# Fitting a nanobody to the acidic face of a ferredoxin domain

The surface this nanobody covered was rich in aspartate and glutamate. It took in a short strand, the loop following it, an acidic helix and another loop near the end of the chain. It belonged to a 2Fe-2S ferredoxin-type domain-containing protein from the Bacteroidota/Chlorobiota group.

Target sequence: MVTLLGLVKEYNTIKINIDGEKIDLKIKKSETILDAALDNDIDLPYSCQSGVCTACMAHLTKGEVDMEISDGLSDEEIEDGYILCCQAQPTTDDVEIEVE

Starting nanobody (VHH, 125 residues): DVQLVESGGGLVQPGGSLRLSCAASGRTLSNYPMGWFRQAPGKEREFVVAINRGRTRRDAVSLEGRFTISRDNAKNTVYLQINSLRPEDTAVYYCASESGIGLLEDVSEERMKYWGQGTLVTVSS

The predicted pose of the binder on its target:
């Protein structure tokens, strides 16, 4: 039985809750949540894709992410769990987000 | 590579105060949830206090307000101020950081990615 052990990049799986519907999304470790979602025909909102606006905002409910640019969010928003999907890359394997 | 180095431990008398430091290299600590943990002789390592940007969380049962976390962003350093020291505070104290941006309420030993080597605090009567 051959597995996927030969992959160059590791994958995480994240959970996306869109209006009460829970979706599992496989994401490469170097990929943003937005890029992975769009590659899988999951409609997430976006505009600038550069981290300076809030069009791609979602609410982190579990796990951890990195964001290279988060200028669109205040410290208070980040502490409340808001992330920008166009910048956010999972750093744990149990990331869950909520999109309204 | 991320490295965390604790310092400031030592021998103190009951009722005294001590300030521990956690200096970081390889990342800007202020962007990530961080915690102080401690391990007393013969016990499991336990959570003491956490900081995430402008908010803090303490283990209310064990702290009674004697433990305060703060940071100095210019020095990339997090501090633990321990007041009114008691013999039961004797432990190795560790600082730790999460792997990414996360939630203050989720800070726990299991979530920490980067750990310091620890600094020993001994409180003797």
């Amino acid at each position: 039985m051959v597995t996927l052990l030969g992959l160059v990049k590791e994958y995480n799986t994240i959970k996306i809750n869109i209006d009460g519907e829970k979706i599992d999304l496989k994401i490469k470790k170097s990929e943003t949540i937005l890029d992975a979602a769009l590659d899988n025909d999951i409609d997430l909102p976006y505009s600038c894709q550069s981290g300076v606006c809030t069009a791609c905002m979602a609410h982190l409910t579990k796990g951890e992410v990195d964001m290279e640019i988060s200028d669109g969010l205040s410290d208070e928003e980040i502490e409340d769990g808001y992330i920008l999907c166009c910048q956010a890359q999972p750093t744990t394997d149990d990331v869950e987000i909520e999109v309204e | 590579d991320v490295q965390l180095v604790e310092s400031g431990g030592g021998l103190v008398q009951p009722g005294g105060s001590l300030r521990l430091s956690c200096a970081a290299s390889g990342r800007t600590l202020s962007n990530y949830p961080m915690g102080w943990f401690r391990q007393a002789p013969g016990k499991e390592r336990e959570f003491v206090v956490a900081i995430n940007r402008g908010r803090t969380r303490r283990d209310a049962v064990s702290l009674e307000g004697r433990f305060t976390i703060s940071r100095d962003n210019a020095k990339n350093t997090v501090y633990l101020q321990i007041n009114s020291l008691r013999p039961e505070d004797t432990a190795v104290y560790y600082c730790a950081s999460e792997s990414g941006i996360g939630l203050l309420e989720d800070v726990s030993e299991e979530r920490m990615k980067y750990w310091g080597q620890g600094t020993l605090v001994t409180v003797s009567s």

All structures and binding changes here came from a model's predictions, and none was measured. Residues are numbered sequentially along each chain, without an antibody numbering scheme.

At the start, the binder's CDR1 offered Tyr32, hydrogen-bonded to target Asp66. In CDR2, Arg53 and Arg55 formed salt bridges with the helix. CDR3 ran along the target from Thr61 to Val65 and also reached its Thr91 and Asp94. Each round mutated the best design so far and was compared with it.

## Round 1: Tyr32Lys, Asp106Ser, Arg111Lys

The affinity prediction for Tyr32Lys, Asp106Ser and Arg111Lys together was a steep decline from the starting design. The model could no longer place the binder reliably.

Binder Tyr32 had bonded to target Asp66, Arg111 had formed a salt bridge with target Asp94, and Asp106 had only grazed the surface. Lysine kept the charge at position 111, but no single mutation could be blamed.

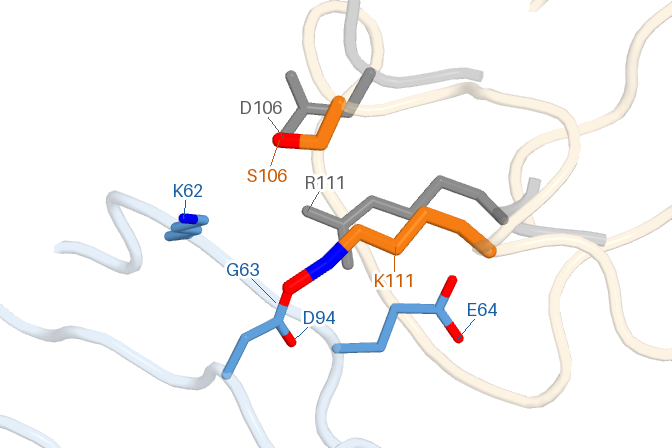
Arg111Lys and Asp106Ser, with old side chains in gray, new ones in orange, and target Lys62, Gly63, Glu64 and Asp94 in blue. Dashes in these pictures mark polar contacts in a single prediction; the discussion ignores those that don't recur across predictions.

## Round 2: Ser99Gln

By the model's reckoning, the Ser99Gln variant was a weaker binder than the starting design. Serine's hydroxyl had hydrogen-bonded to target Glu64 and Thr91. Glutamine kept the backbone bond to Glu64 but merely rested against Thr91, probably because its longer side chain overshot the spot where serine met both partners.

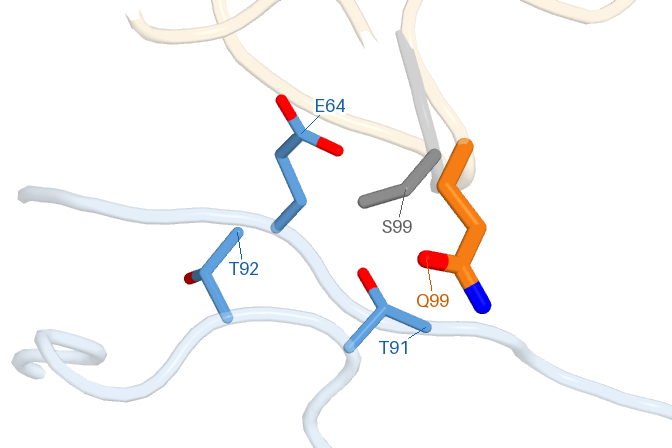
Ser99Gln beside target Glu64, Thr91 and Thr92.

## Round 3: Glu98Gln

After Glu98Gln, predicted binding improved, and this variant became the best design so far. Binder Glu98 had pressed against target Glu64, putting negative charges side by side. Glutamine, similar in size but neutral, kept the packing and added a hydrogen bond to Glu64. Trading repulsion for a bond was the likely source of the gain.

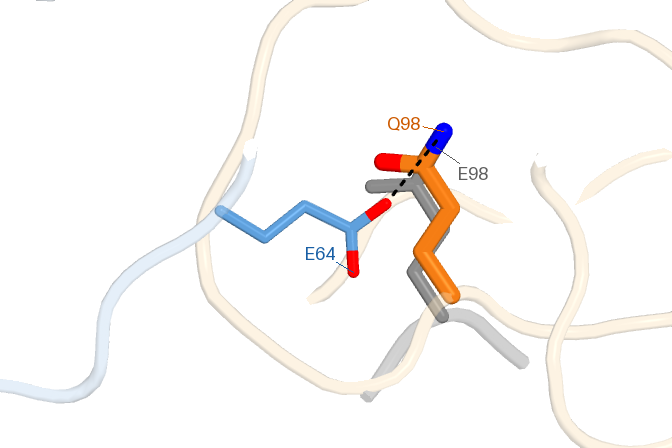
Glu98Gln next to target Glu64.

## Round 4: Gly54Lys, Gly102Met, Arg111Gln

For Gly54Lys, Gly102Met and Arg111Gln, the computed result was a large drop in affinity from the Glu98Gln design. No dependable structure of the complex emerged.

Previously, the backbone of binder Gly54 had bonded to target Glu79, while Gly102 had skimmed target Leu60, Gly63 and Glu64. Long side chains may have crowded either site, and a neutral Gln111 could not keep the salt bridge to target Asp94.

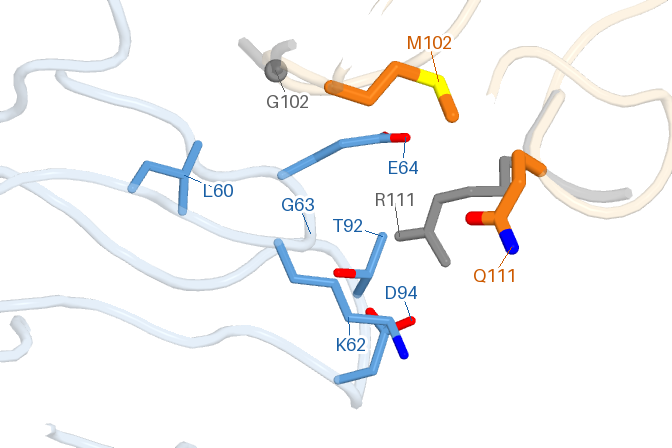
Arg111Gln and Gly102Met laid onto the earlier design's pose, near target Leu60, Gly63, Glu64 and Asp94.

## Round 5: Arg55Ile, Leu103Phe, Asp106Asn

With Arg55Ile, Leu103Phe and Asp106Asn, the model judged the nanobody a far weaker binder than the best design so far, and its position became uncertain.

Binder Arg55 had formed salt bridges with target Glu79 and Asp80, which isoleucine cannot do. Leu103 had lain against target Thr61, where a phenyl ring might fit poorly. These effects could not be separated from the change at the binder's peripheral Asp106.

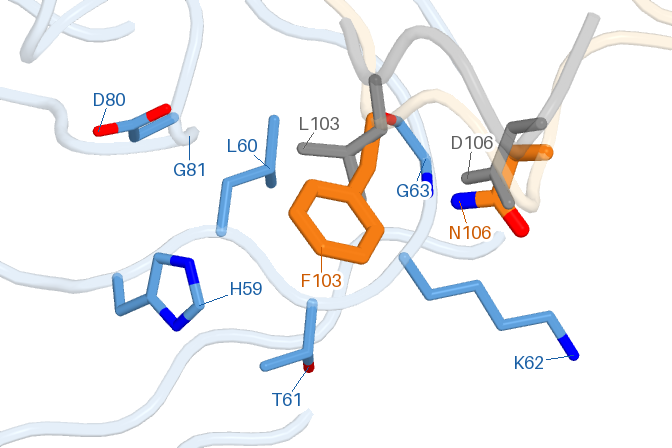
Leu103Phe and Asp106Asn near target Leu60, Thr61, Lys62 and Gly63.

## Round 6: Arg53Tyr

Following Arg53Tyr, modelled binding deteriorated. Arginine had paired with target Asp75 while lying across Ile78 and Glu79 of the same helix. Tyrosine packed against all of these but lost the salt bridge, which suggested that covering this acidic helix was no substitute for matching its charge.

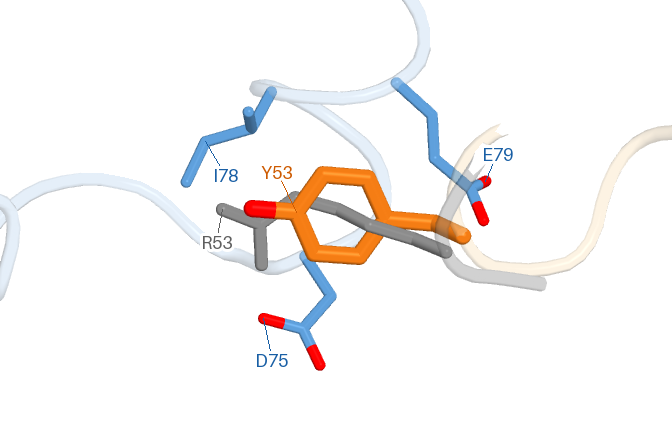
Arg53Tyr against target Asp75, Ile78 and Glu79.

## Round 7: Gly102Asp

The affinity forecast for Gly102Asp was a sharp fall from the best design so far, with no trustworthy placement of the binder. Glycine had only brushed target Leu60, Gly63 and Glu64, but light contact need not mean spare room. Aspartate could have crowded the surface, repelled Glu64 or disfavored a loop shape that glycine adopts easily.

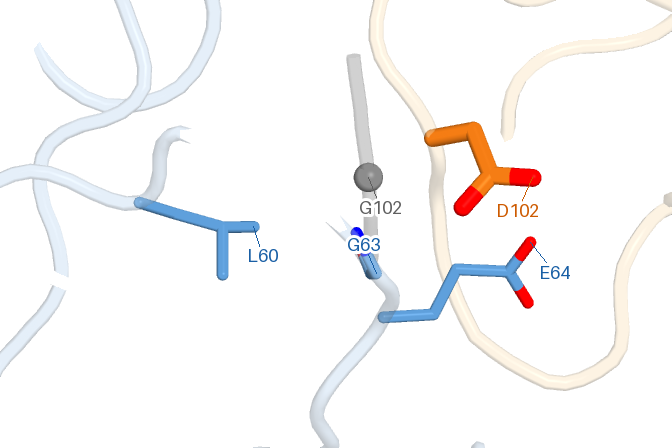
Gly102Asp laid onto the earlier design's pose, beside target Leu60, Gly63 and Glu64.

## Round 8: Arg55Lys, Gly100Tyr, Ile101Phe

The variant carrying Arg55Lys, Gly100Tyr and Ile101Phe was, in the model's estimate, a much weaker binder. Its arrangement on the target was left unresolved.

Binder Gly100 and Ile101 had used their backbones to hydrogen-bond to target Glu64 and Val65, respectively. Such bonds require a close approach, which aromatic rings may have blocked. Lysine might also have bridged the helix's acids less well than binder Arg55.

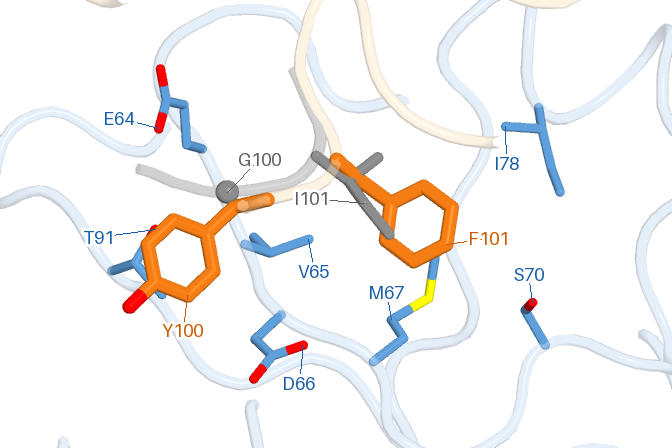
Ile101Phe and Gly100Tyr near target Glu64, Val65, Asp66 and Met67.

## Round 9: Tyr32Leu, Ser99Tyr, Gly102Ser

After Tyr32Leu, Ser99Tyr and Gly102Ser, predicted binding deteriorated badly, and the model settled on no convincing complex. In the best design so far, binder Tyr32 made only faint contact with target Asp66, whereas Ser99 bonded to target Glu64 and Thr91. Added bulk at binder positions 99 and 102 was a plausible cause, though neither change was isolated.

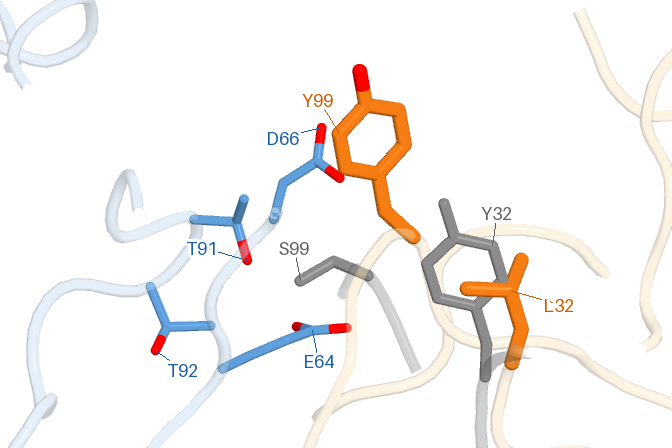
Ser99Tyr and Tyr32Leu with target Glu64, Asp66, Thr91 and Thr92.

## Round 10: Leu103Val

For Leu103Val, the prediction was a large loss of affinity, leaving the binder without a reliable position. Leucine had leaned on Thr61 in the target's strand. Valine is also hydrophobic, but it is shorter and branches nearer the backbone, so it may have fallen short or altered the loop. The old contact alone did not explain so large an effect.

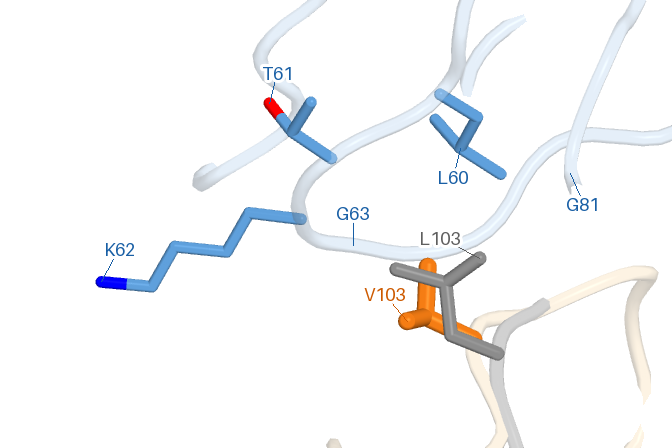
Leu103Val beside target Leu60, Thr61 and Lys62.

## Round 11: Gly102Lys

The model rated the Gly102Lys variant a far weaker binder than the best design so far and could not dock it with any certainty. A positive charge might have been expected to suit nearby target Glu64. Since lysine and aspartate had each failed alone, the likelier requirement was glycine's small size or backbone freedom.

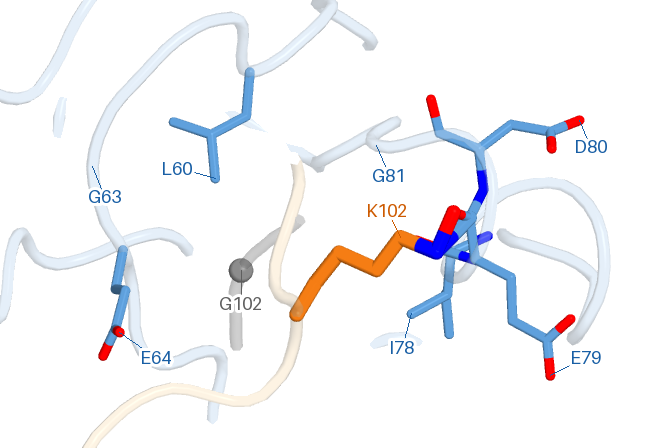
Gly102Lys among target Leu60, Gly63, Glu64 and Ile78 through Gly81.

## Round 12: Asp106His

With Asp106His, computed binding improved, and the mutation joined Glu98Gln in the best design so far. Aspartate had lightly touched target Lys62 and Gly63, and histidine made similarly slight contact with target Thr61 and Lys62. These contacts did not explain the gain, though shedding a negative charge near an acidic protein may have helped.

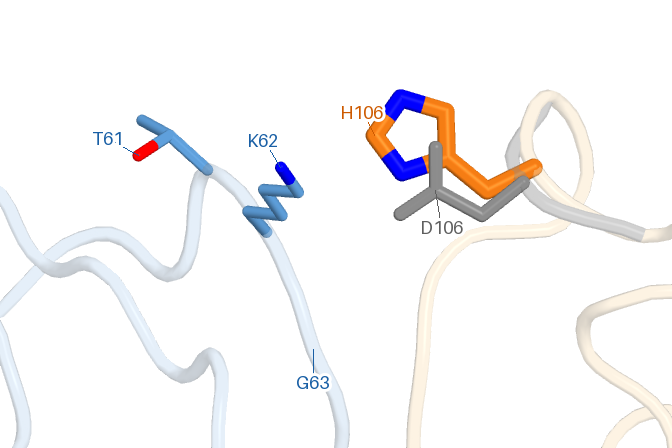
Asp106His near target Thr61, Lys62 and Gly63.

## Round 13: Asn52Leu, Ser99Gln, Ile101Val

The affinity prediction for Asn52Leu, Ser99Gln and Ile101Val was an improvement over the best design so far, and all three were carried forward.

Binder Asn52 had scarcely reached target Glu79, whereas leucine made a hydrophobic contact with target Ile78. Nearby, binder Arg55 gained hydrogen bonds with Glu79 involving each residue's backbone. Val101 preserved the backbone pairing with target Val65, without isoleucine's packing.

Binder Gln99 rested on target Thr91 but lost serine's hydrogen bonds. Having hurt alone in round 2, it may simply have been offset by its companions.

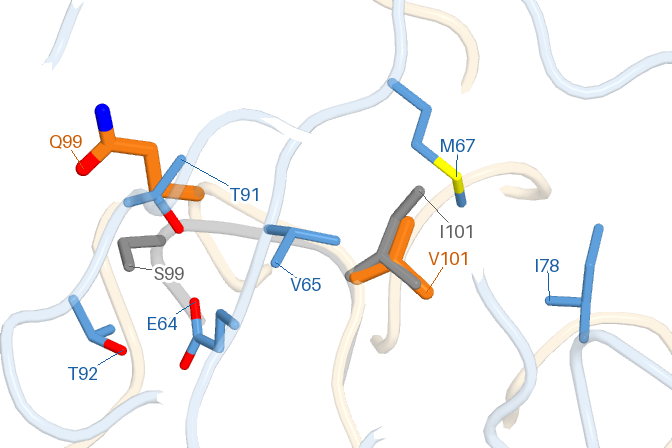
Ile101Val and Ser99Gln with target Glu64, Val65, Met67 and Thr91.

## Round 14: Arg53Tyr, Arg58Met, Val101Ile

By the model's estimate, Arg53Tyr, Arg58Met and Val101Ile made a weaker binder than the round 13 design. Tyrosine again gave up the salt bridge to target Asp75, a likely contributor given round 6.

Binder position 58 had no stable contact before or after, and Ile101 kept the backbone bond to target Val65. Elsewhere, binder Leu52 shifted from target Ile78 to Glu79, and Tyr32 lost its bond to target Asp66.

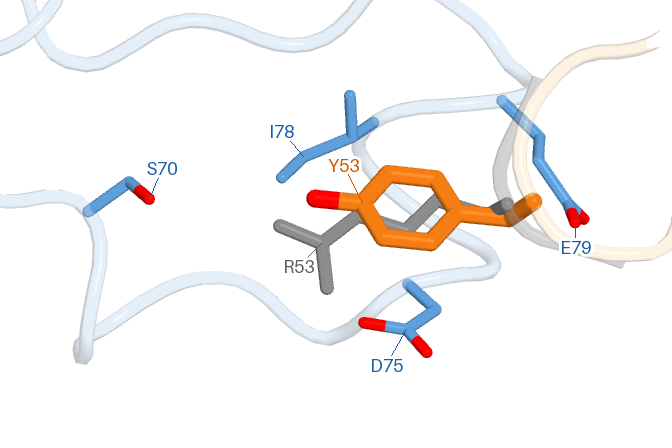
Arg53Tyr with target Ser70, Asp75, Ile78 and Glu79.

## Round 15: Arg53Tyr, Thr56Pro, Val101Ile

After Arg53Tyr, Thr56Pro and Val101Ile, predicted binding weakened relative to the best design so far. Neither residue at binder position 56 engaged the target consistently, while Ile101 added packing against target Met67.

That addition apparently could not cover the losses. The salt bridge to target Asp75 disappeared, binder Leu52 and Tyr32 changed as in round 14, and binder Arg55 lost its bond to the backbone of target Glu79.

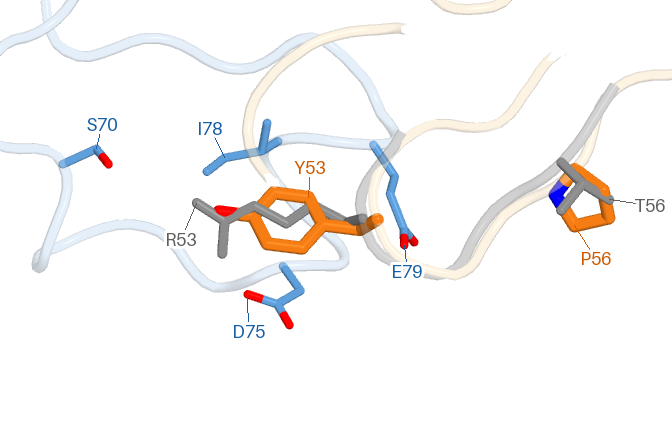
Arg53Tyr and Thr56Pro near target Asp75, Ile78 and Glu79.

## Round 16: Leu52Asn

For Leu52Asn, the computed outcome was a decline in affinity from the best design so far. Restoring asparagine exchanged the packing on target Ile78 for a glancing contact with Glu79, and binder Arg55 lost the hydrogen bonds it had gained in round 13. This reversal isolated Leu52 as a contributor, perhaps because it seated CDR2 against the helix.

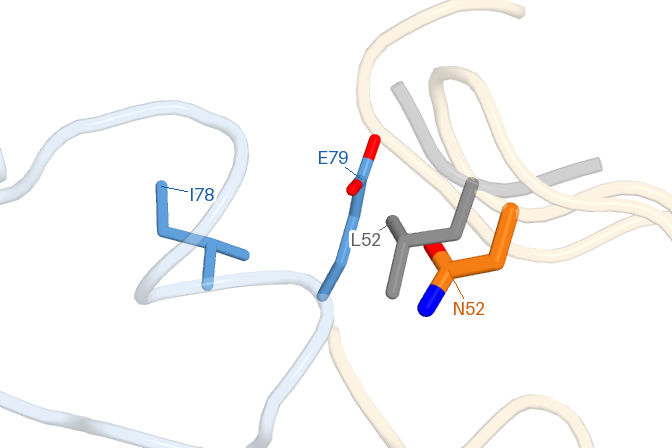
Leu52Asn beside target Ile78 and Glu79.

## Round 17: Gly100Thr, Val101Thr, Leu103Asp

With Gly100Thr, Val101Thr and Leu103Asp, the model expected a much weaker binder and found no clear way to seat it.

Binder Gly100 and Val101 had made backbone bonds to target Glu64 and Val65, and Leu103 had nestled against target Leu60 and Thr61. Replacing that leucine with an acid probably spoiled the packing, although either threonine could also have disturbed the loop.

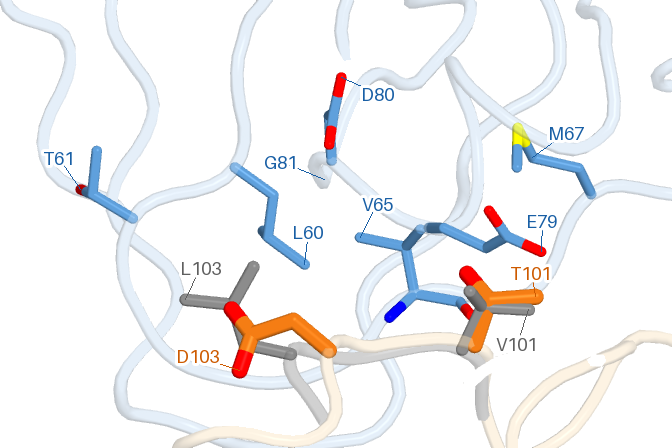
Leu103Asp and Val101Thr laid onto the earlier design's pose, near target Leu60, Thr61, Val65 and Met67.

## What this target wants from a binder

The best design overall came from round 13 and carried Asn52Leu, Glu98Gln, Ser99Gln, Ile101Val and Asp106His. It was predicted to bind far better than the starting nanobody, and its interface was modelled with confidence.

Final sequence: DVQLVESGGGLVQPGGSLRLSCAASGRTLSNYPMGWFRQAPGKEREFVVAILRGRTRRDAVSLEGRFTISRDNAKNTVYLQINSLRPEDTAVYYCASQQGVGLLEHVSEERMKYWGQGTLVTVSS

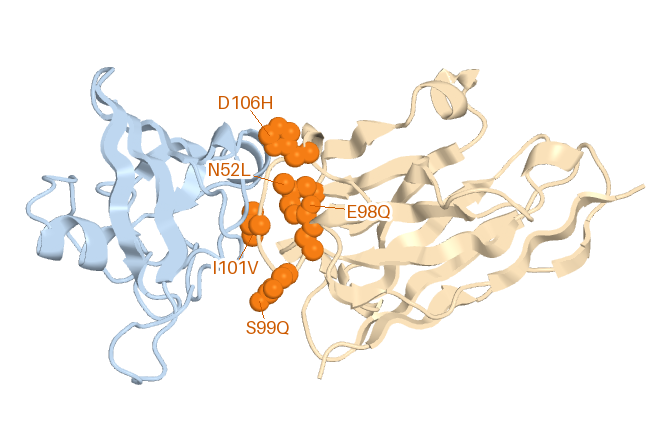
The whole final complex, with the target in pale blue, the binder in pale orange and side chains that differ from the start as orange spheres.

At the target's helix, the predictions favored positive charge beside a hydrophobic contact: binder Arg53 for Asp75, Arg55 for Glu79 and Asp80, and Leu52 for Ile78. Single mutations supported Arg53 and Leu52. Arg55 was changed only in combinations, as were binder Tyr32, Gly54 and Arg111, which engaged target Asp66, Glu79 and Asp94, respectively.

Along the strand and loop, they favored a close-fitting CDR3. That meant neutral Gln98 bonding to target Glu64, backbone bonds from Gly100 and Val101, glycine at 102, and Leu103 against target Leu60 and Thr61. Histidine outdid aspartate at binder position 106 for unclear reasons, while Ser99Gln and Ile101Val were never shown to help individually.

The predictions argued against placing an acid next to target Glu64, trading binder Arg53 for tyrosine, adding a side chain at position 102 or shortening Leu103 to valine. They favored a binder that met the helix with arginines and a leucine and kept its CDR3 backbone close to the target.